The target is a ThiS family protein with this sequence: MIKVKLYAEYRDMLGKNEIDVPCEQMTFKEIIEYISSNYKKEFLNAAIQNGKINEYMLAMVDDKMIMSIEETIKSGEILKILATAHGG

The starting binder is an antibody Fv with these heavy-chain and light-chain sequences: VH: EVQLVESGGGLVQPGRSLRLSCTASGFTFSSYLMDWVRQAPGKGLEWVAEIANLRGTIHTEYAESVKGRFTISRDDSKSIVYLQMNSLRTEDTALYYCTRLSLYISGEYFYPYMDVWGKGTTVTVSS VL: DIQMTQSPSSVSASVGDRVTITCRASQSRGDNVNWYQQKPGKAPKLLIYKADTLESGVPSRFSGSGSGTDFTLTISSLQPEDFASYFCQQNGLFSATFGGGTKVEME

Predicted starting complex, target first:
């Protein structure tokens, strides 16, 4: 089980502060696709732009920043998705 | 004392190459994102490149004006960041600063800023 | 790409004057804007991050404000050491844009 914690506009968009992904291992891209397909399709473009993590997103695995959509996340790890401030 | 010291600037002809170095001291270098920012004579500041070592994977990004010509790299064992500048053009003439990028995380938001700057090294590209 | 439009490009002022510098972002930034000071012949120095938070050691005569697209740096009573250039910046991860700068000169 991979736990995804959602903050700011991502929590608001998905209506959840936490999503459990039932998998032993997925890439960041695969997790985003899973969430987009199961909750809200708009989340895909909110997270990934031009093959990269969106510049307004901070993605962290066990409190360490990641930048690659191909980053592998394993069961027992926590993916946090934070935002830059914008829209004020 | 936190310091960044750039070196390797000089006068070169268009089309040539130059490698800049930035030596860091006084902090845990491997924990920080590092940037190059340049300033043409009498002009403002222009971001050039950023590098991070994240979970053992190197991530880099470049301004469009230098993409494909410049390569940023780092040696965390020596606390050095480099800028390899190939196919230099006259518009690359600038004072090149090495900077340390810090992150402030406040609840649900993050705030990057450049809190430490070196004195810069001058690159002049002229015929 | 986000553009940062800074004004004025220069201002002539005297010691004791109140100086106001503005910066406009082409897209909303919330409060994610920084300000830097650059004295002649010196490297830039961070003054303010998160629109209004003073970096350690920065005198209280400096203040920042703004949210969204419009941001302001204010020097409440200009001192001789404040004659310098000032730059706003939006900064993302692996992305940064500076304003064109404002030179504060002695009148």
């Amino acid at each position: 089980m991979i736990k995804v914690k959602l903050y700011a506009e991502y929590r608001d968009m998905l209506g959840k502060n936490e999503i459990d992904v039932p998998c032993e291992q997925m890439t960041f891209k695969e997790i985003i696709e899973y969430i987009s397909s199961n909750y809200k399709k708009e989340f895909l473009n909110a997270a990934i732009q031009n093959g990269k993590i969106n510049e307004y997103m901070l993605a962290m695995v066990d409190d360490k920043m990641i930048m690659s959509i191909e980053e592998t996340i394993k069961s027992g790890e926590i993916l946090k998705i934070l935002a830059t401030a914008h829209g004020g | 004392e936190v310091q960044l010291v750039e070196s390797g600037g000089g006068l070169v002809q268009p089309g040539r190459s130059l490698r800049l170095s930035c030596t860091a001291s006084g902090f845990t270098f491997s924990s920080y994102l590092m940037d190059w920012v340049r300033q043409a004579p009498g002009k403002g500041l222009e971001w050039v490149a950023e590098i991070a070592n994240l979970r053992g994977t190197i991530h880099t990004e470049y301004a469009e004006s230098v993409k494909g010509r410049f390569t940023i790299s780092r040696d965390d064992s020596k606390s050095i960041v480099y800028l390899q500048m190939n196919s230099l053009r006259t518009e690359d003439t600038a004072l090149y600063y090495c900077t340390r990028l810090s992150l402030y995380i406040s609840g649900e938001y993050f705030y990057p800023y450049m809190d430490v700057w070196g004195k810069g090294t001058t690159v002049t590209v002229s015929s | 790409d986000i553009q940062m439009t800074q004004s004025p490009s220069s201002v002539s002022a005297s010691v004791g004057d109140r100086v106001t510098i503005t910066c406009r972002a082409s897209q909303s930034r919330g409060d994610n804007v920084n300000w830097y000071q650059q004295k002649p012949g010196k490297a830039p120095k961070l003054l303010i991050y998160k629109a209004d938070t003073l970096e350690s050691g920065v005198p209280s005569r400096f203040s920042g404000s703004g949210s969204g697209t419009d941001f302001t740096l204010t020097i409440s009573s200009l001192q001789p050491e404040d004659f310098a250039s000032y730059f706003c910046q939006q900064n993302g991860l692996f992305s940064a844009t500076f304003g064109g700068g404002t030179k504060v000169e002695m009148e």

The site has two main patches. In one, the heavy-chain CDR-H3 loop pairs backbone to backbone with a target strand at A83 and covers target A8, T84 and A85, with light-chain CDR-L1 alongside. In the other, heavy-chain CDR-H2 and light-chain CDR-L3 gather around a target loop bearing M65 and M67, near the acidic target residues E71 and E77.

Residues are numbered sequentially along each chain, not by an antibody convention. Every structure and every verdict on binding here comes from computation, and none from experiment. Each variant is built on the current lead, which at first is the starting design.

Light-chain L93→D, in CDR-L3, underperforms the starting design in silico. The leucine rests against target M65, whereas the aspartate variant cannot be placed on the target with confidence. Methionine offers a greasy surface and nothing to offset a negative charge, so the likely cost is a lost hydrophobic contact and a carboxylate that prefers water.

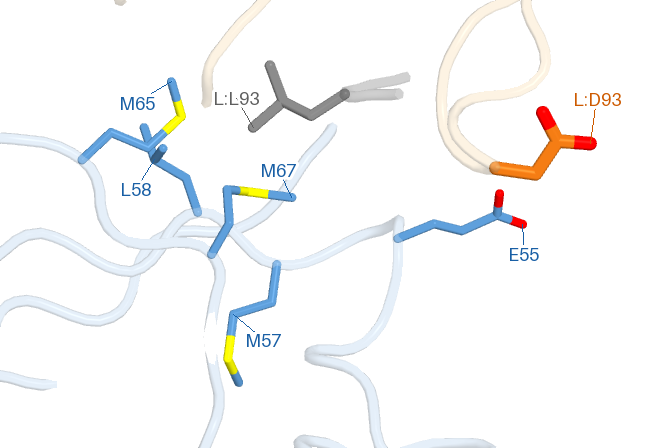
Light-chain L93→D is overlaid on the earlier pose near target M65 and M67, with the old side chain gray, the new one orange and target residues blue. These views use one predicted model apiece and draw its polar contacts as dashes; the text goes by what most predictions agree on, which may be fewer bonds.

Heavy-chain Y109→L, in CDR-H3, also underperforms in silico. The tyrosine spreads across target A8, A83, T84 and A85, and with leucine no reliable pose emerges. Those small target side chains probably form a shallow surface that a broad ring covers better than a shorter, branched group.

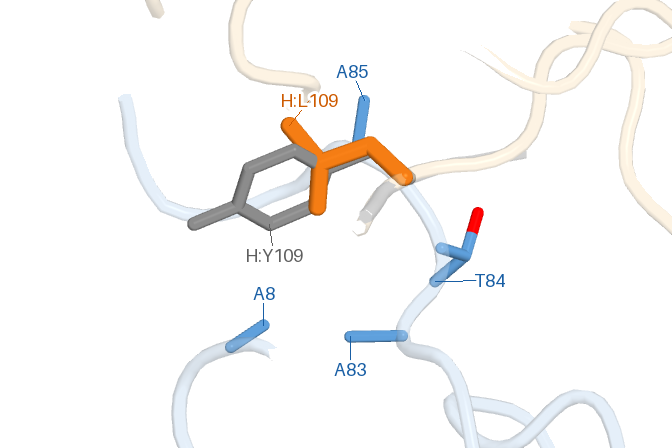
Heavy-chain Y109→L is shown with target A8, A83, T84 and A85.

With heavy-chain L54→W, in CDR-H2, the design underperforms by a wide margin in silico. The leucine touches both target M65 and M67, but the tryptophan variant has no dependable placement. Both side chains are hydrophobic, which points to size or shape: a rigid indole may not fit where leucine does.

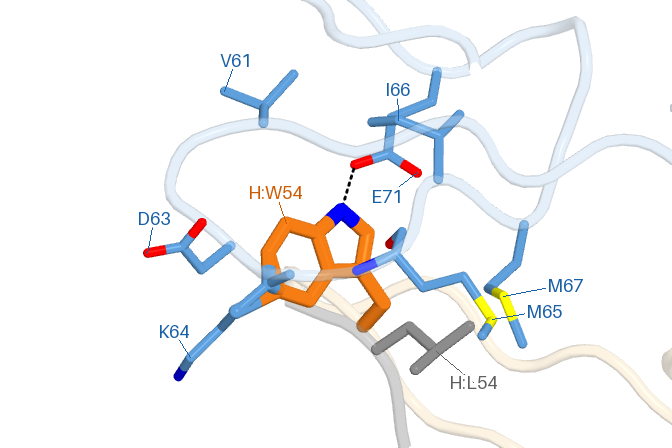
Heavy-chain L54→W appears beside target K64, M65, I66 and M67.

Light-chain N32→T, in CDR-L1, runs about level with the current lead in silico and is not kept. The asparagine hydrogen-bonds to target T84, while threonine only grazes T84 and A85. Nearby, light-chain R29 gains packing against target Y56. Either that compensates, or the hydrogen bond is worth little in this setting.

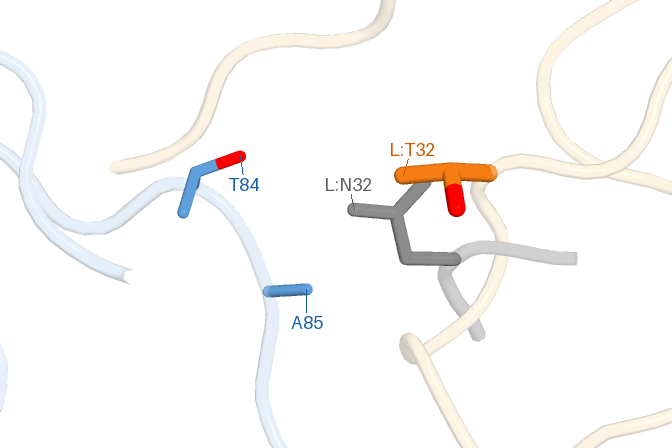
Light-chain N32→T is drawn with target T84 and A85.

The heavy-chain R55→G variant, altered in CDR-H2, underperforms in silico. The arginine lies against target V61 and K64 and forms salt bridges with target E71 and E77. Glycine can supply neither packing nor charge, and its variant's pose is uncertain. Losing the match to the acidic patch is a plausible cause, although a more flexible loop could contribute.

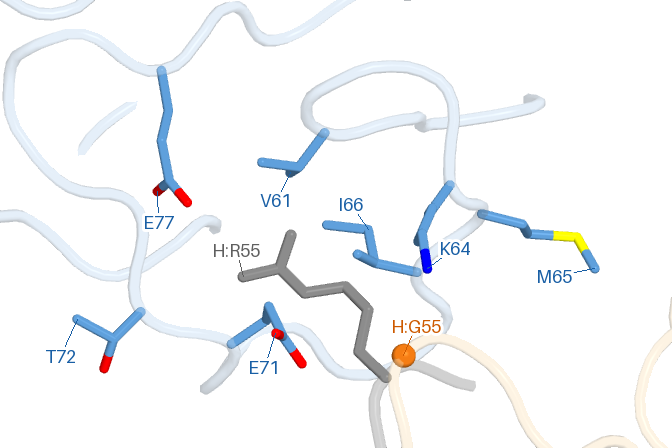
Heavy-chain R55→G is laid onto the earlier pose among target V61, K64, E71 and E77.

Light-chain N32→Q makes little difference in silico, so the asparagine stays. Glutamine carries the same amide on a longer arm, yet it gives up the hydrogen bond and merely brushes target T84. Elsewhere, heavy-chain R55 adds packing on target E71. As with threonine, the bond to T84 seems dispensable in this design.

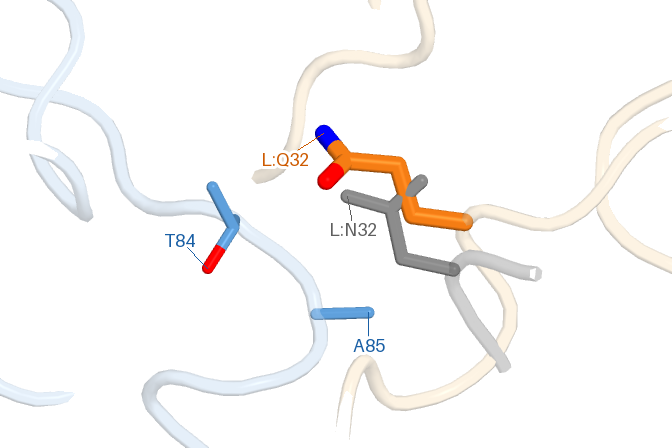
Light-chain N32→Q is shown next to target T84 and A85.

Heavy-chain L54→Y underperforms the current lead in silico. Leucine's contacts with target M65 and M67 give way to a complex that cannot be modelled confidently. The drop is smaller than with tryptophan, consistent with a position that has limited room for a ring.

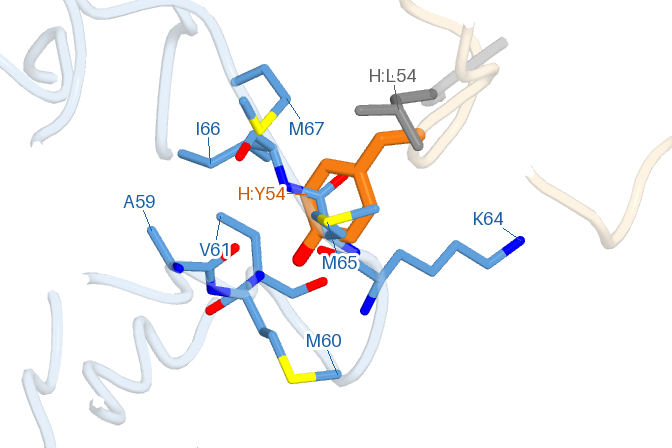
Heavy-chain L54→Y is superimposed on the earlier pose by target M65, I66 and M67.

In CDR-L1, light-chain G30→Q underperforms in silico. The glycine skims target A85, H86 and G87, near the target's C-terminus, and the glutamine variant yields no trustworthy pose. There may be little space for a side chain, or the loop may need a backbone shape that glycine adopts easily. Such faint contacts cannot settle which.

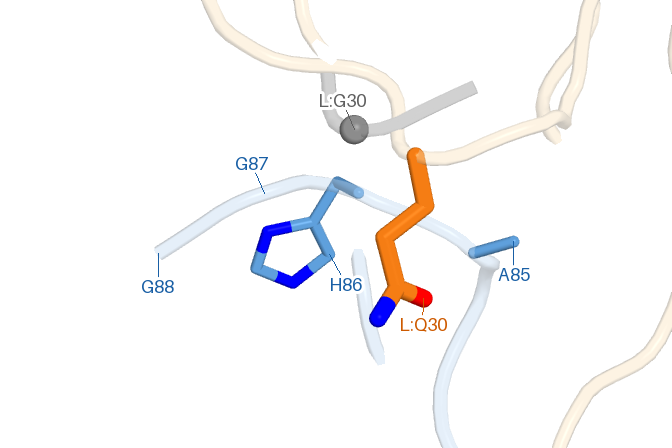
Light-chain G30→Q appears with target A85, H86, G87 and G88.

Heavy-chain Y111→M, in CDR-H3, underperforms severely in silico. The tyrosine sits against target A85, while methionine leaves the binding arrangement in doubt. That modest contact hardly explains so large a fall. The ring may also brace the loop in a way that a flexible chain cannot.

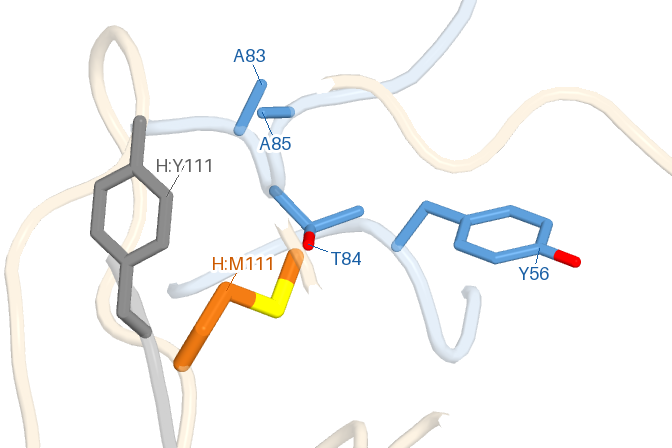
Heavy-chain Y111→M is overlaid on the earlier pose with target Y56, A83, T84 and A85.

Light-chain R29→I, in CDR-L1, outperforms the starting design in silico and becomes the current lead. The arginine makes only glancing contact with target Y56 and the stretch from T84 to G87, and isoleucine is similarly loose against target A85, H86 and G87. The contacts do not account for the gain. One possibility is that a compact hydrophobic residue settles the loop better than a long, charged one.

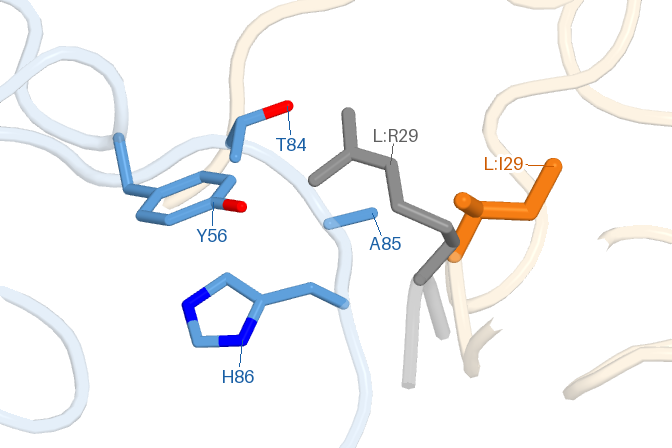
Light-chain R29→I is drawn near target Y56, T84, A85 and H86.

Made on this new lead, heavy-chain Y111→W underperforms in silico. Tryptophan keeps tyrosine's packing on target A85, but contacts shift elsewhere. Light-chain I2 gains packing on target Y56, and light-chain L93 gains a backbone hydrogen bond with target E55. Meanwhile, hydrogen bonds disappear between heavy-chain R55 and the target T72 backbone and between light-chain Q27 and target Y56. Heavy-chain K67 also approaches the like-charged target K52. The larger ring may nudge the whole Fv into a less favorable position. Taken with the methionine result, this suggests that tyrosine's particular shape matters.

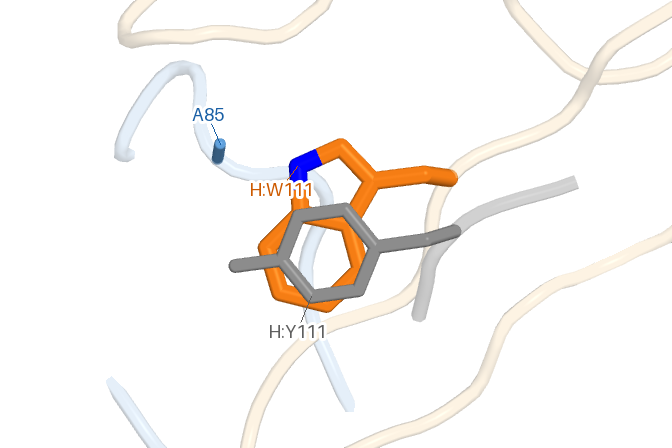
Heavy-chain Y111→W is shown against target A85.

Heavy-chain E108→G, in CDR-H3, outperforms the current lead in silico and is carried forward alongside light-chain I29. The glutamate contacts target Y7 and A8, forms a salt bridge with target R11 and shares a backbone hydrogen bond with target A83. Glycine retains only the backbone bond, so the design improves while losing contacts. Perhaps the salt bridge does not repay the cost of stripping water from its charges, or glycine lets the loop meet the strand with less strain.

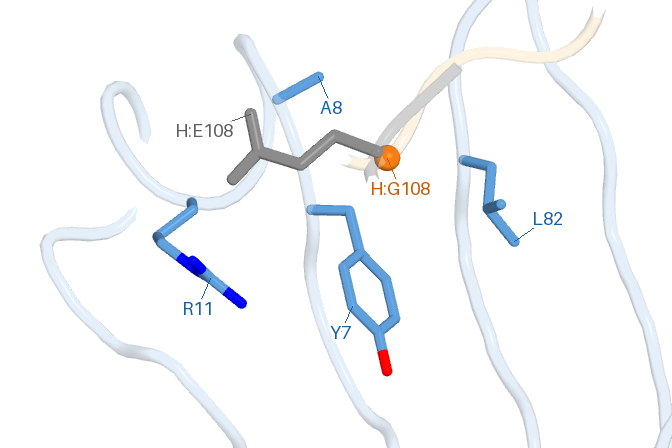
Heavy-chain E108→G appears with target Y7, A8, R11 and L82.

Light-chain Q27→E, in CDR-L1, roughly ties the current lead in silico and is set aside. Glutamine hydrogen-bonds to target Y56, whereas the similarly shaped but charged glutamate scarcely reaches it. That bond appears to contribute little, as is common where water can take a partner's place.

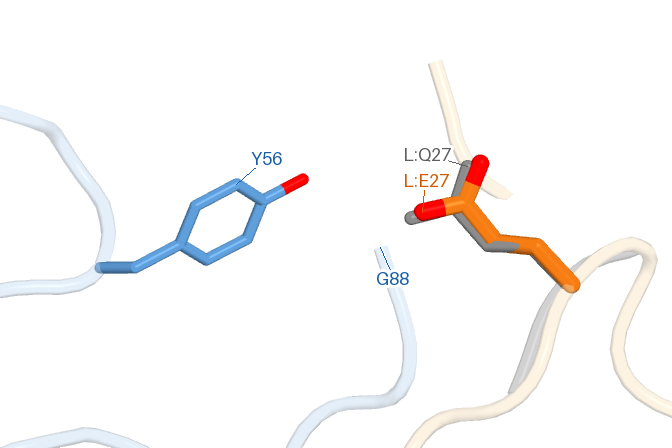
Light-chain Q27→E is drawn with target Y56 and G88.

The heavy-chain L54→F swap underperforms in silico. Phenylalanine keeps leucine's contacts with target M65 and M67 and adds target I66, but touching more residues need not mean fitting better. Tryptophan, tyrosine and phenylalanine all fall behind leucine here, suggesting that this spot suits a smaller aliphatic side chain.

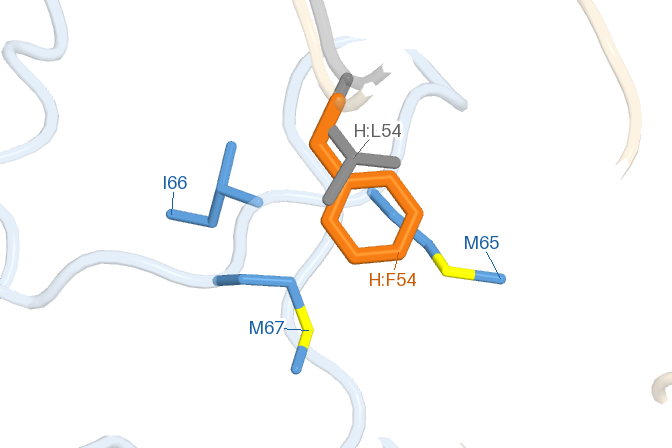
Heavy-chain L54→F is shown beside target M65, I66 and M67.

With light-chain G92→N, in CDR-L3, the variant outperforms the current lead in silico and replaces it, keeping light-chain I29 and heavy-chain G108. The glycine has no consistent contact with the target. Asparagine hydrogen-bonds to the target E55 backbone and to target T84, and packs against T84 and H86. Its neighbors engage too: light-chain I29 and N32 both pack on target H86, and N32 also hydrogen-bonds to it. A short amide can both donate and accept hydrogen bonds, and here it seems to link two target segments while organizing the contacts around H86.

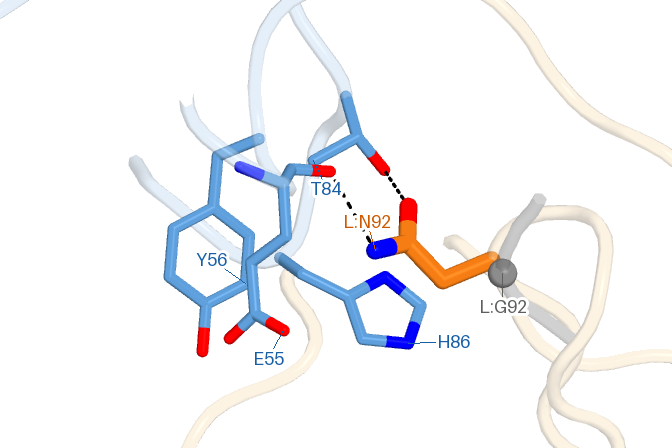
Light-chain G92→N appears among target E55, Y56, T84 and H86.

Light-chain N92→I underperforms in silico, leaving asparagine in place. Isoleucine leans on target E55 and Y56, but its side chain cannot make the hydrogen bonds to E55 and T84. Light-chain N32 also loses its bond and packing with target H86. The position therefore seems to reward polar pairing more than simple filling of space.

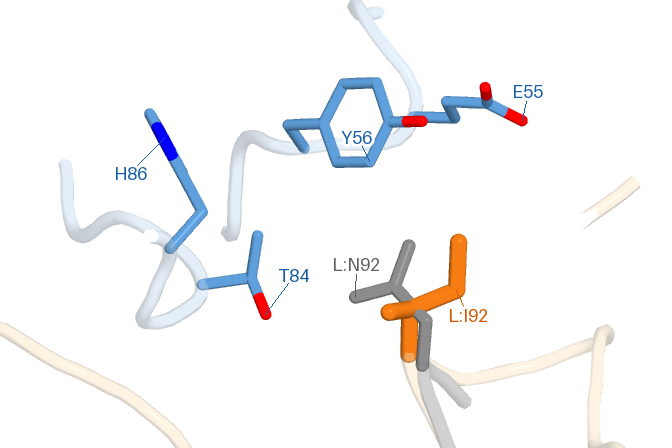
Light-chain N92→I is drawn with target E55, Y56, T84 and H86.

Heavy-chain G107→A, in CDR-H3, performs about as well as the current lead in silico and is not adopted. Glycine lightly brushes target A8, and alanine makes no steady contact. The added methyl group probably sits outside the working interface, where it neither helps nor hinders.

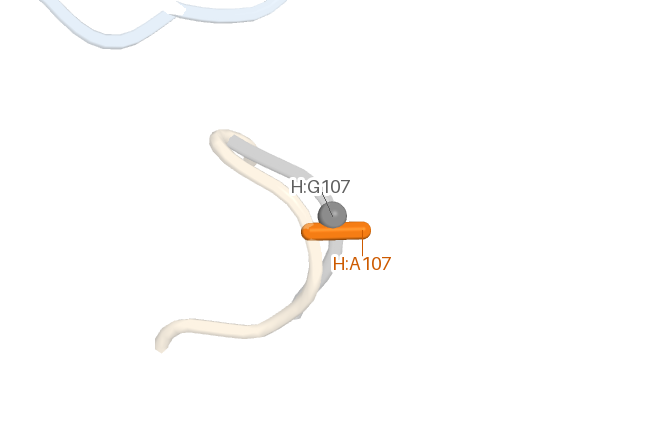
Heavy-chain G107→A is shown with no target residue close enough to draw.

The best design overall combines light-chain R29→I, heavy-chain E108→G and light-chain G92→N. It far outperforms the start in silico, and its interface is predicted with confidence.

Its sequences are: VH: EVQLVESGGGLVQPGRSLRLSCTASGFTFSSYLMDWVRQAPGKGLEWVAEIANLRGTIHTEYAESVKGRFTISRDDSKSIVYLQMNSLRTEDTALYYCTRLSLYISGGYFYPYMDVWGKGTTVTVSS VL: DIQMTQSPSSVSASVGDRVTITCRASQSIGDNVNWYQQKPGKAPKLLIYKADTLESGVPSRFSGSGSGTDFTLTISSLQPEDFASYFCQQNNLFSATFGGGTKVEME

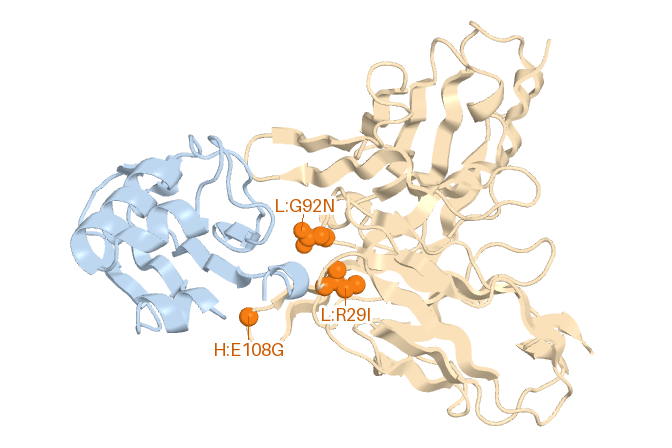
The final complex shows the target in pale blue and the binder in pale orange, with side chains that differ from the start as orange spheres.

Against this target, the predictions favor a CDR-H3 that pairs with the backbone of target A83 through heavy-chain G108 and F110, and lays aromatic rings over the surrounding surface. Heavy-chain Y109 covers target A8 and A83 to A85, heavy-chain F110 reaches target L58, and heavy-chain Y111 rests on target A85. Tyrosine is preferred to the alternatives tried at heavy-chain 109 and 111, and glycine to glutamate at 108.

Around target M65 and M67, the predictions favor leucine at heavy-chain 54 and light-chain 93, with arginine at heavy-chain 55 to meet target E71 and E77. Heavy-chain H59 and light-chain F94 also contact target M67, though no swap tests them. Near target T84 and H86, the preferred residues are a hydrogen-bonding asparagine at light-chain 92, isoleucine at light-chain 29 and glycine at light-chain 30. Light-chain 27 and 32 and heavy-chain 107 tolerate the swaps tried, although light-chain 32 is tested only before it engages target H86.

For predicted binding, the changes to avoid are aromatic rings at heavy-chain 54, loss of the arginine at heavy-chain 55, leucine at heavy-chain 109, and methionine or tryptophan at heavy-chain 111. On the light-chain side, they are glutamine at 30, a hydrophobic isoleucine at 92 and a charged aspartate at 93, where the binder faces target M65.